# Mutations in an antibody Fv directed at ribosomal protein bL21

The target was the bacterial large ribosomal subunit protein bL21.

Target sequence (residues cited without a chain prefix): MYAIIKTGGKQYRVAEGDVITIEKLEAAAEESVTFDEVLTVVNDGDVKVGAPLVDGAKVTGKVLEHGKAKKILVFKYKAKSNYRRRQGHRQPFTKVRIESIQA

Starting Fv (residues prefixed VH or VL, numbered sequentially along each chain): VH: EVQLVESGGGLVQPGGSLRLSCAASGFDIKYRVMHWVRQAPGKGLEWVASIYADVDETSYADSVKGRFTISADTSKNTAYLQMNSLRAEDTAVYYCARLIYHRGVTVTGQNSAYWGQGTLVTVSS VL: DIQMTQSPSSLSASVGDRVTITCRASQSISNYSLAWYQQKPGKAPKLLIYSASTLQSGVPSRFSGSRSGTDFTLTISSLQPEDFATYYCQQANNMYVYTFGQGTKVELK

Backbone model:
Amino acid sequence: MYAIIKTGGKQYRVAEGDVITIEKLEAAAEESVTFDEVLTVVNDGDVKVGAPLVDGAKVTGKVLEHGKAKKILVFKYKAKSNYRRRQGHRQPFTKVRIESIQA
Amino acid sequence: EVQLVESGGGLVQPGGSLRLSCAASGFDIKYRVMHWVRQAPGKGLEWVASIYADVDETSYADSVKGRFTISADTSKNTAYLQMNSLRAEDTAVYYCARLIYHRGVTVTGQNSAYWGQGTLVTVSS
Amino acid sequence: DIQMTQSPSSLSASVGDRVTITCRASQSISNYSLAWYQQKPGKAPKLLIYSASTLQSGVPSRFSGSRSGTDFTLTISSLQPEDFATYYCQQANNMYVYTFGQGTKVELK
Repeated sequence: MYAIIKTGGKQYRVAEGDVITIEKLEAAAEESVTFDEVLTVVNDGDVKVGAPLVDGAKVTGKVLEHGKAKKILVFKYKAKSNYRRRQGHRQPFTKVRIESIQA
Repeated sequence: EVQLVESGGGLVQPGGSLRLSCAASGFDIKYRVMHWVRQAPGKGLEWVASIYADVDETSYADSVKGRFTISADTSKNTAYLQMNSLRAEDTAVYYCARLIYHRGVTVTGQNSAYWGQGTLVTVSS
Repeated sequence: DIQMTQSPSSLSASVGDRVTITCRASQSISNYSLAWYQQKPGKAPKLLIYSASTLQSGVPSRFSGSRSGTDFTLTISSLQPEDFATYYCQQANNMYVYTFGQGTKVELK
């Protein structure tokens, strides 16, 4: 069984036991979280597709840790010339273990 | 139970400084975004600043950038708003808050916003 | 920047009236970004509705929230004496930066 969930403007294909890295949450490690945007649930050929969300679907997870991603070197070009603009940026993230998927 | 208690409000002259405190209980401020929201007399709510201490991220409204500094002491479970170069238009009740942010994920069993009772800052000659 | 334009700025109503308050977003936003608050004089705001339509625990069922396009609506189906207050919408596109509507004052006629 797996689900397609949406969080932080991104979609994730998840199954129980999966660890996903998502946009930083307001949660401490070991806290339980609920993913409210469940787009699809697939269970052994039974496919529930949301319009836009699957009614009654519930995906829960457990916060494992938080962090910031490694710096990303960002390049930007102007229309009349090539130039480089170095930008140090680290995206905050949360790692979550998927604990259950209920359809 | 979650409680937020503001202190440090008072009367101050234009150009002066004041430091507000927000003592939190019932949760660890390190893992929640703490906010300051103000309300001028007879006016609406205006968001002022936020801090997420766990990742050392701060944000400010344009109206206070460069003059106000939000900070947190996680060992005291307390947030602060240092207000410098105060102006008459900064006169308001200042609330400390945990606001509701819901983007498809919530902490199970915690779906609320929490506000202190506010502290009055008056900037007047 | 996303602007929230709240209307009306004030209204007068009687106990039992149906009251509607609208917040219009300057661009499309998620239902999850939108909350409604009630504030009585001298008190901090109180959360009524989050995620545009989800009623906060302990809030009477006469309150409801709905959406049509960029218009979000708070409805009080039958106004009660304790509902005379100022109401605000709140928008947050991220966990750090928030915007409030300018408020709607609901007064006894």

All structures and binding effects described here were predicted by computation, and none was measured in the laboratory.

## 1. VH Arg103Leu and VL Ser30Tyr

This pair was expected to make little difference relative to the starting design, which remained the reference. VH Leu103 exchanged arginine's salt bridge to Glu23 for packing against that residue and a backbone hydrogen bond to Thr7. VL Tyr30 only grazed Gly9, and packing at Asp36 and Glu37 was lost, so gains and losses may have cancelled.

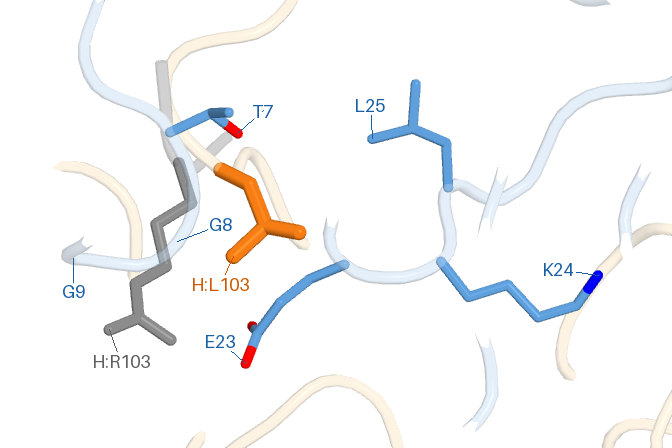
VH Arg103Leu near Thr7, Gly8 and Glu23, with the old side chain gray, the new one orange and target residues blue. Here and below, any dashes link polar atoms that lie close in one sampled model; the text counts only contacts that most of the models share.

## 2. VH Arg103Tyr and Val107His

Together, these mutations were expected to hurt binding severely. VH Tyr103 still lay against Gly8 but offered nothing in place of the Glu23 salt bridge, while VH His107 kept valine's contact with Ala27 and lost that with Glu31. Either loss could have contributed.

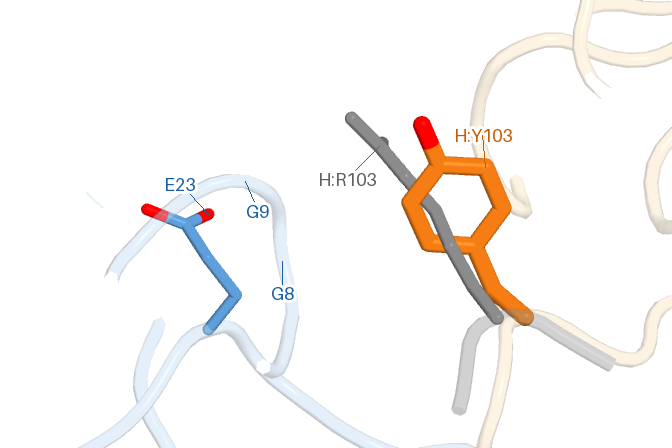
VH Arg103Tyr beside Gly8, Gly9 and Glu23.

## 3. VH Val33Thr, His102Tyr and Arg103Leu

This variant was expected to help, and it became the reference. In CDR-H1, VH Thr33 added a hydroxyl that hydrogen-bonded to Glu26, which valine's side chain could only rest against. In CDR-H3, VH Tyr102 preserved the hydrogen bond to Asp36, and VH Leu103 formed backbone hydrogen bonds with Thr7 and Gly8 while contacting Glu23 and Leu25. Leucine had brought no net gain in variant 1, so its partners here probably mattered.

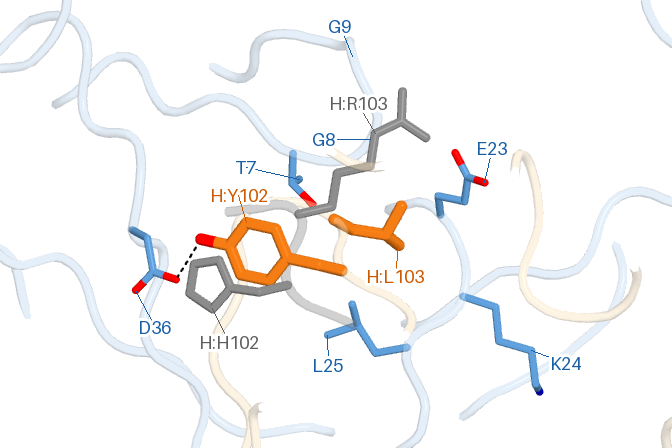
VH Arg103Leu and His102Tyr with Thr7, Gly8, Glu23, Leu25 and Asp36.

## 4. VH Glu57Asp

Shortening this CDR-H2 side chain was expected to help, and the mutation was carried into the reference. Glutamate had formed a salt bridge with Lys68, whereas aspartate hydrogen-bonded to His89 and sat against Pro92. VH Thr33 also gained a hydrogen bond to Lys24, and VH Tyr52 to Leu25 and His66, suggesting that the shorter acid let the neighbouring loops settle more favorably.

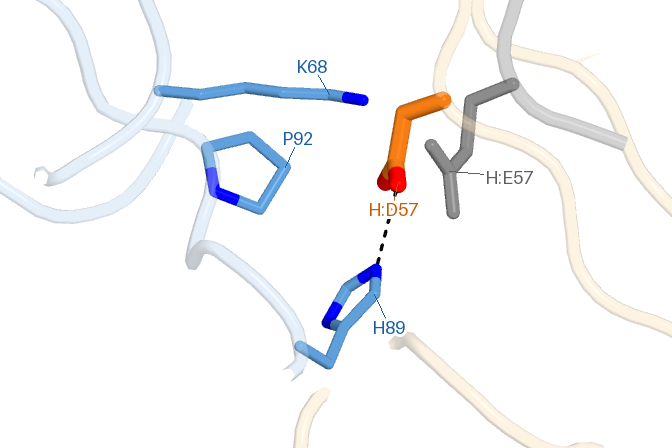
VH Glu57Asp among Lys68, His89 and Pro92.

## 5. VH Tyr52Ser and Asp57Glu with VL Asn94Gly

The expected effect was roughly neutral, and the reference was retained. VH Ser52 gave up the ring's contacts with Lys24, Leu25, Glu26 and His66, and VL Gly94 lost a marginal contact with Arg85. However, VH Glu57 recovered the Lys68 salt bridge and VH Asp54 paired with Lys24, which may have compensated.

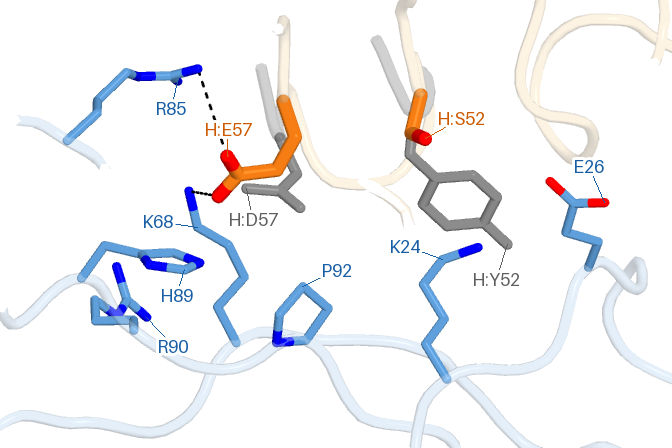
VH Asp57Glu and Tyr52Ser with Lys24, Glu26, Lys68, His89 and Pro92.

## 6. VH Leu103Tyr, Val107Ile and Thr108Asp

These three mutations were expected to hurt. VH Ile107 extended its reach from Ala27 to Glu26, and VH Asp108 remained as peripheral as threonine had been. The likeliest cause was VH Tyr103, which lost leucine's backbone hydrogen bonds to Thr7 and Gly8 and its packing with Glu23.

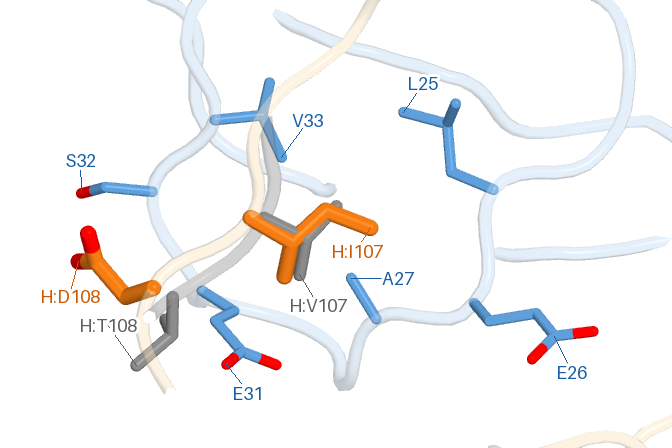
VH Val107Ile and Thr108Asp near Glu26, Ala27, Glu31 and Ser32.

## 7. VH Tyr102Phe and Gly104Ala with VL Tyr96Trp

This combination was expected to hurt considerably. VL Trp96 spread beyond His89 to Arg85, Arg86 and Gln91, and VH Ala104 kept its backbone bond to Asp36 while touching Glu37. Lacking a hydroxyl, however, VH Phe102 no longer held Asp36, and VH Leu103 lost its hydrogen bond to Gly8. The added surface apparently could not offset a disturbed CDR-H3.

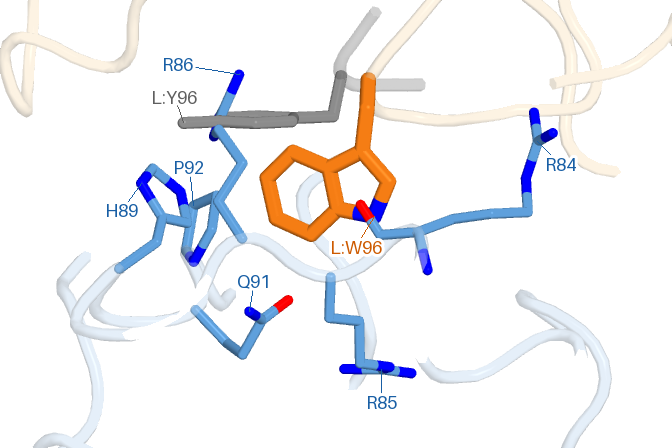
VL Tyr96Trp against Arg85, Arg86, His89 and Gln91.

## 8. VH Arg32Lys and Tyr52Phe

These conservative mutations were expected to help, and both entered the reference. VH Lys32 kept arginine's hydrogen bond to the Glu26 backbone, though not its packing. VH Phe52 gave up hydrogen bonds to Leu25 and His66 but lay against Lys24, Glu26 and His66. A purely nonpolar ring may suit this surface, although the contacts did not clearly explain the gain.

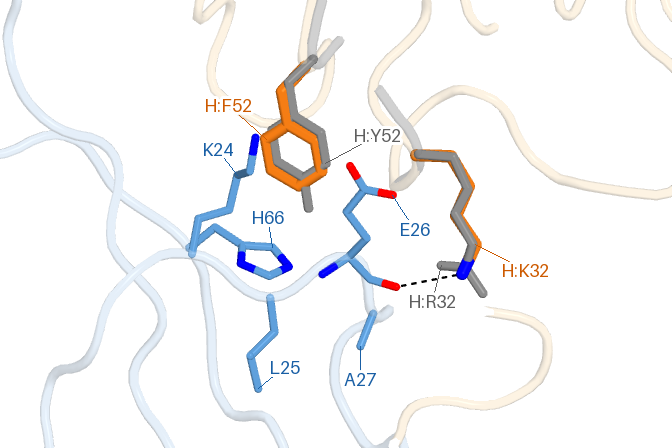
VH Tyr52Phe and Arg32Lys with Lys24, Leu25, Glu26 and His66.

## 9. VH Lys32Ile and Leu103Glu with VL Tyr32Gly

The three changes were expected to hurt badly. VH Ile32 lost the hydrogen bond to Glu26, and VL Gly32 abandoned tyrosine's hold on Glu37. VH Glu103 retained only packing with Gly8, its charge plausibly unwelcome near Glu23. With several anchors removed together, no single cause could be assigned.

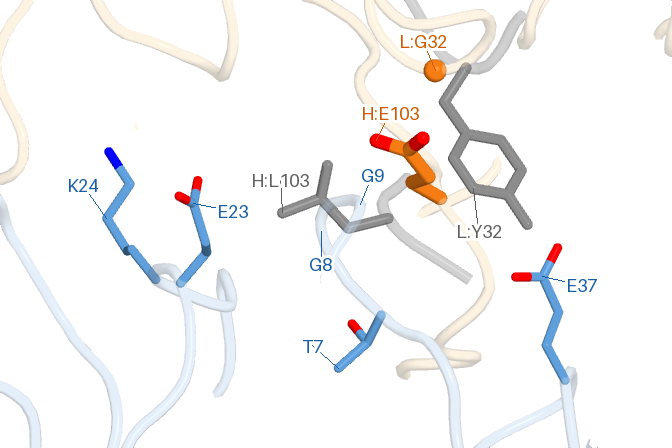
VH Leu103Glu and VL Tyr32Gly near Thr7, Gly8, Glu23 and Glu37.

## 10. VH Lys32Arg, Leu103Tyr and Val107Ile

Relative to the reference, this set was expected to hurt. VH Arg32 kept the hydrogen bond to Glu26, and VH Ile107 met Ala27 as valine had. As in variant 6, VH Tyr103 merely brushed Thr7 and Gly8, suggesting that a bulky ring fitted poorly where leucine had been anchored.

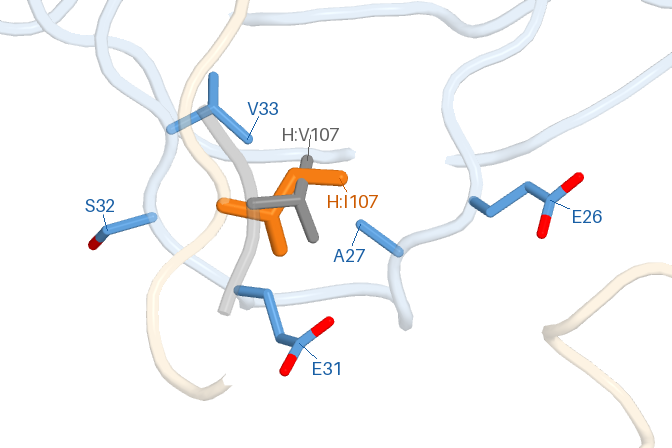
VH Val107Ile beside Glu26, Ala27 and Glu31.

## 11. VL Asn93Gly, Asn94Ala and Tyr96Phe

These CDR-L3 mutations were expected neither to help nor to hurt appreciably, and were not kept. VL positions 93 and 94 made no stable target contact before or after. VL Phe96 moved from His89 to Arg86, Gln91 and Pro92, apparently an even exchange.

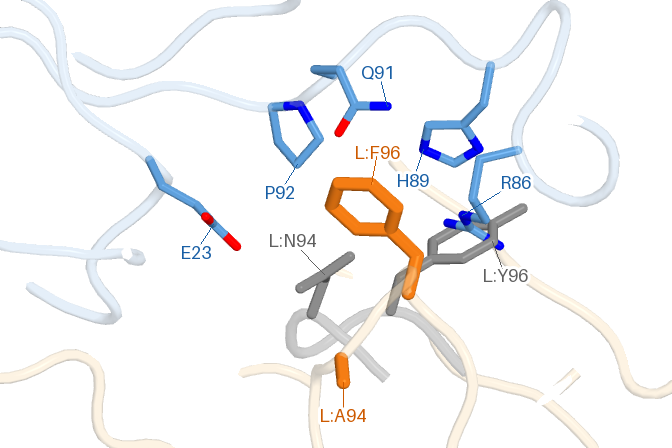
VL Tyr96Phe and Asn94Ala near Arg86, His89, Gln91 and Pro92.

## 12. VH Val105His and Thr106Ser with VL Asn94Arg

This variant was expected to hurt. Valine had fitted against Leu25, Val33 and Phe35, a hydrophobic patch probably ill suited to the more polar VH His105, which lost Phe35. VH Ser106 still bonded to Thr34 and Asp36 but lost its backbone hydrogen bond to the latter. VL Arg94 only skimmed Glu23 and Gln91.

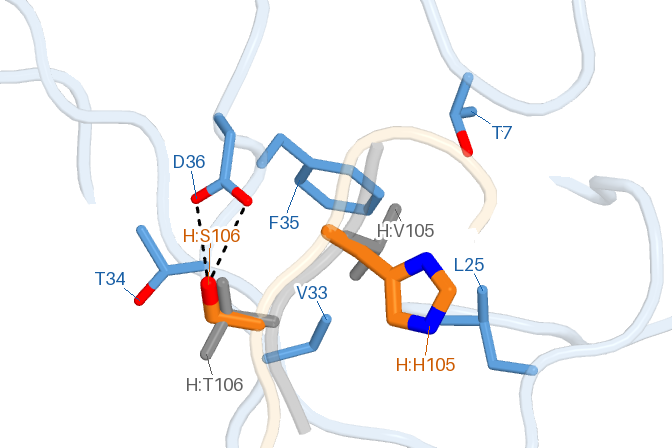
VH Val105His and Thr106Ser with Leu25, Val33, Thr34, Phe35 and Asp36.

## 13. VH Tyr31Phe, Tyr102Asp and Thr106Glu

Combined, these were expected to hurt substantially. VH Phe31 preserved tyrosine's contacts with Ala27, Ala28 and His66, so the cause probably lay around Asp36. VH Asp102 lost its hydrogen bond to that residue, and VH Glu106 replaced threonine's hydrogen bonds there with a nearby negative charge, likely a repulsive one.

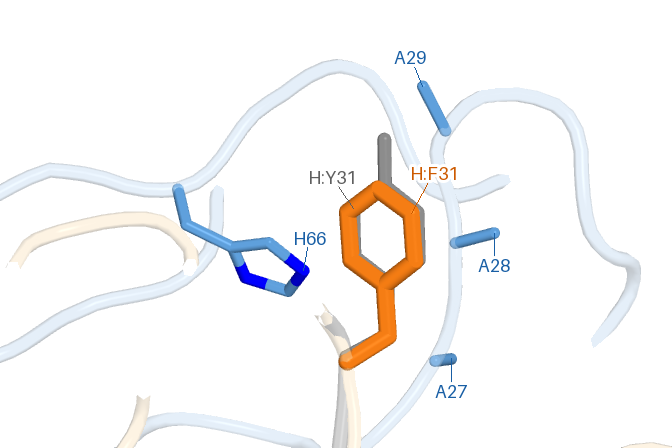
VH Tyr31Phe against Ala27, Ala28 and His66.

## 14. VH Tyr31Arg and VL Asn93Glu

This pair was expected to hurt greatly. VH Arg31 gained a salt bridge with Glu31 and still touched Ala28, but lost Ala27 and His66, while VH Asp56 lost its hydrogen bond to Lys68. VL position 93 remained out of contact, pointing to the missing ring as the more probable cause.

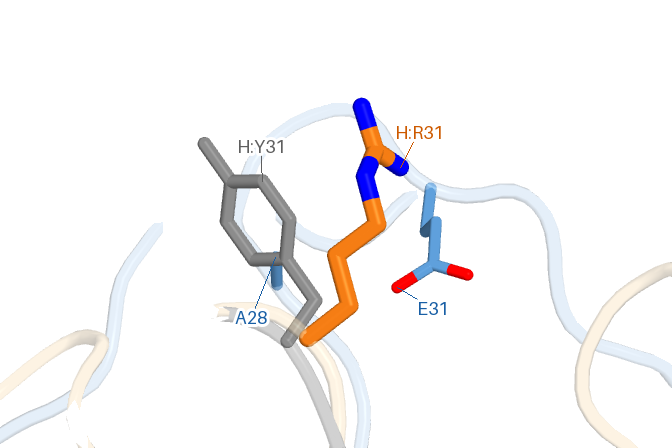
VH Tyr31Arg near Ala28 and Glu31, with the old binder laid onto the new pose.

## 15. VH Leu103Ala with VL Asn93Asp and Tyr96Met

These mutations were expected to hurt markedly. VH Ala103 lost leucine's contacts with Thr7, Gly8 and Glu23, perhaps being too small to seat the loop. VL Met96 shifted from His89 to Lys24, which VH Thr33 and VH Tyr101 released. VL Asp93, like asparagine, made no lasting contact.

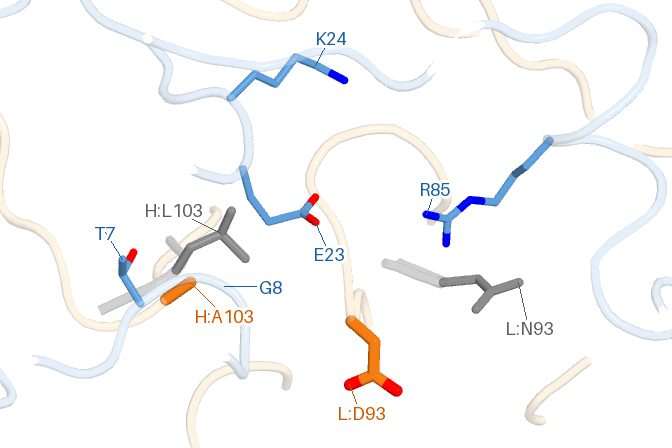
VH Leu103Ala and VL Asn93Asp with Thr7, Gly8, Glu23, Lys24 and Arg85.

## The preferred design and its requirements

Variant 8 was the best overall, with a confidently modelled interface and predicted binding far better than that of the starting design. It carried VH Arg32Lys, Val33Thr, Tyr52Phe, Glu57Asp, His102Tyr and Arg103Leu.

Final sequence: VH: EVQLVESGGGLVQPGGSLRLSCAASGFDIKYKTMHWVRQAPGKGLEWVASIFADVDDTSYADSVKGRFTISADTSKNTAYLQMNSLRAEDTAVYYCARLIYYLGVTVTGQNSAYWGQGTLVTVSS VL: DIQMTQSPSSLSASVGDRVTITCRASQSISNYSLAWYQQKPGKAPKLLIYSASTLQSGVPSRFSGSRSGTDFTLTISSLQPEDFATYYCQQANNMYVYTFGQGTKVELK

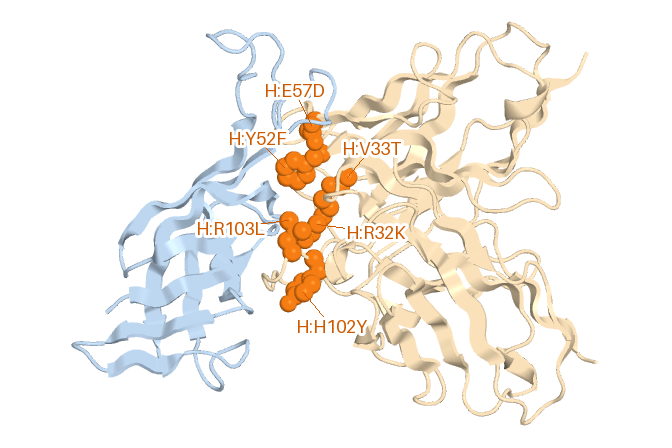
The final complex, with the target pale blue, the binder pale orange and side chains that differ from the start as orange spheres.

The predictions favored an interface carried mainly by VH, although only Glu57Asp was tested alone. In CDR-H3, they favored a hydrogen-bond donor at 102 and threonine at 106 for Asp36, leucine at 103 beside Gly8 and Glu23, glycine at 104, and valine at 105 for the hydrophobic patch. In CDR-H1, they favored an aromatic ring at 31, with lysine at 32 and threonine at 33 bonding to Glu26. In CDR-H2, they favored phenylalanine at 52 and the short aspartate at 57. VL Tyr32 held Glu37, while VL 93 and 94 contributed little.

The predictions argued against acids near Asp36 or Glu23, tyrosine or alanine at VH 103, histidine at VH 105 or 107, and trading the ring at VH 31 for a salt bridge.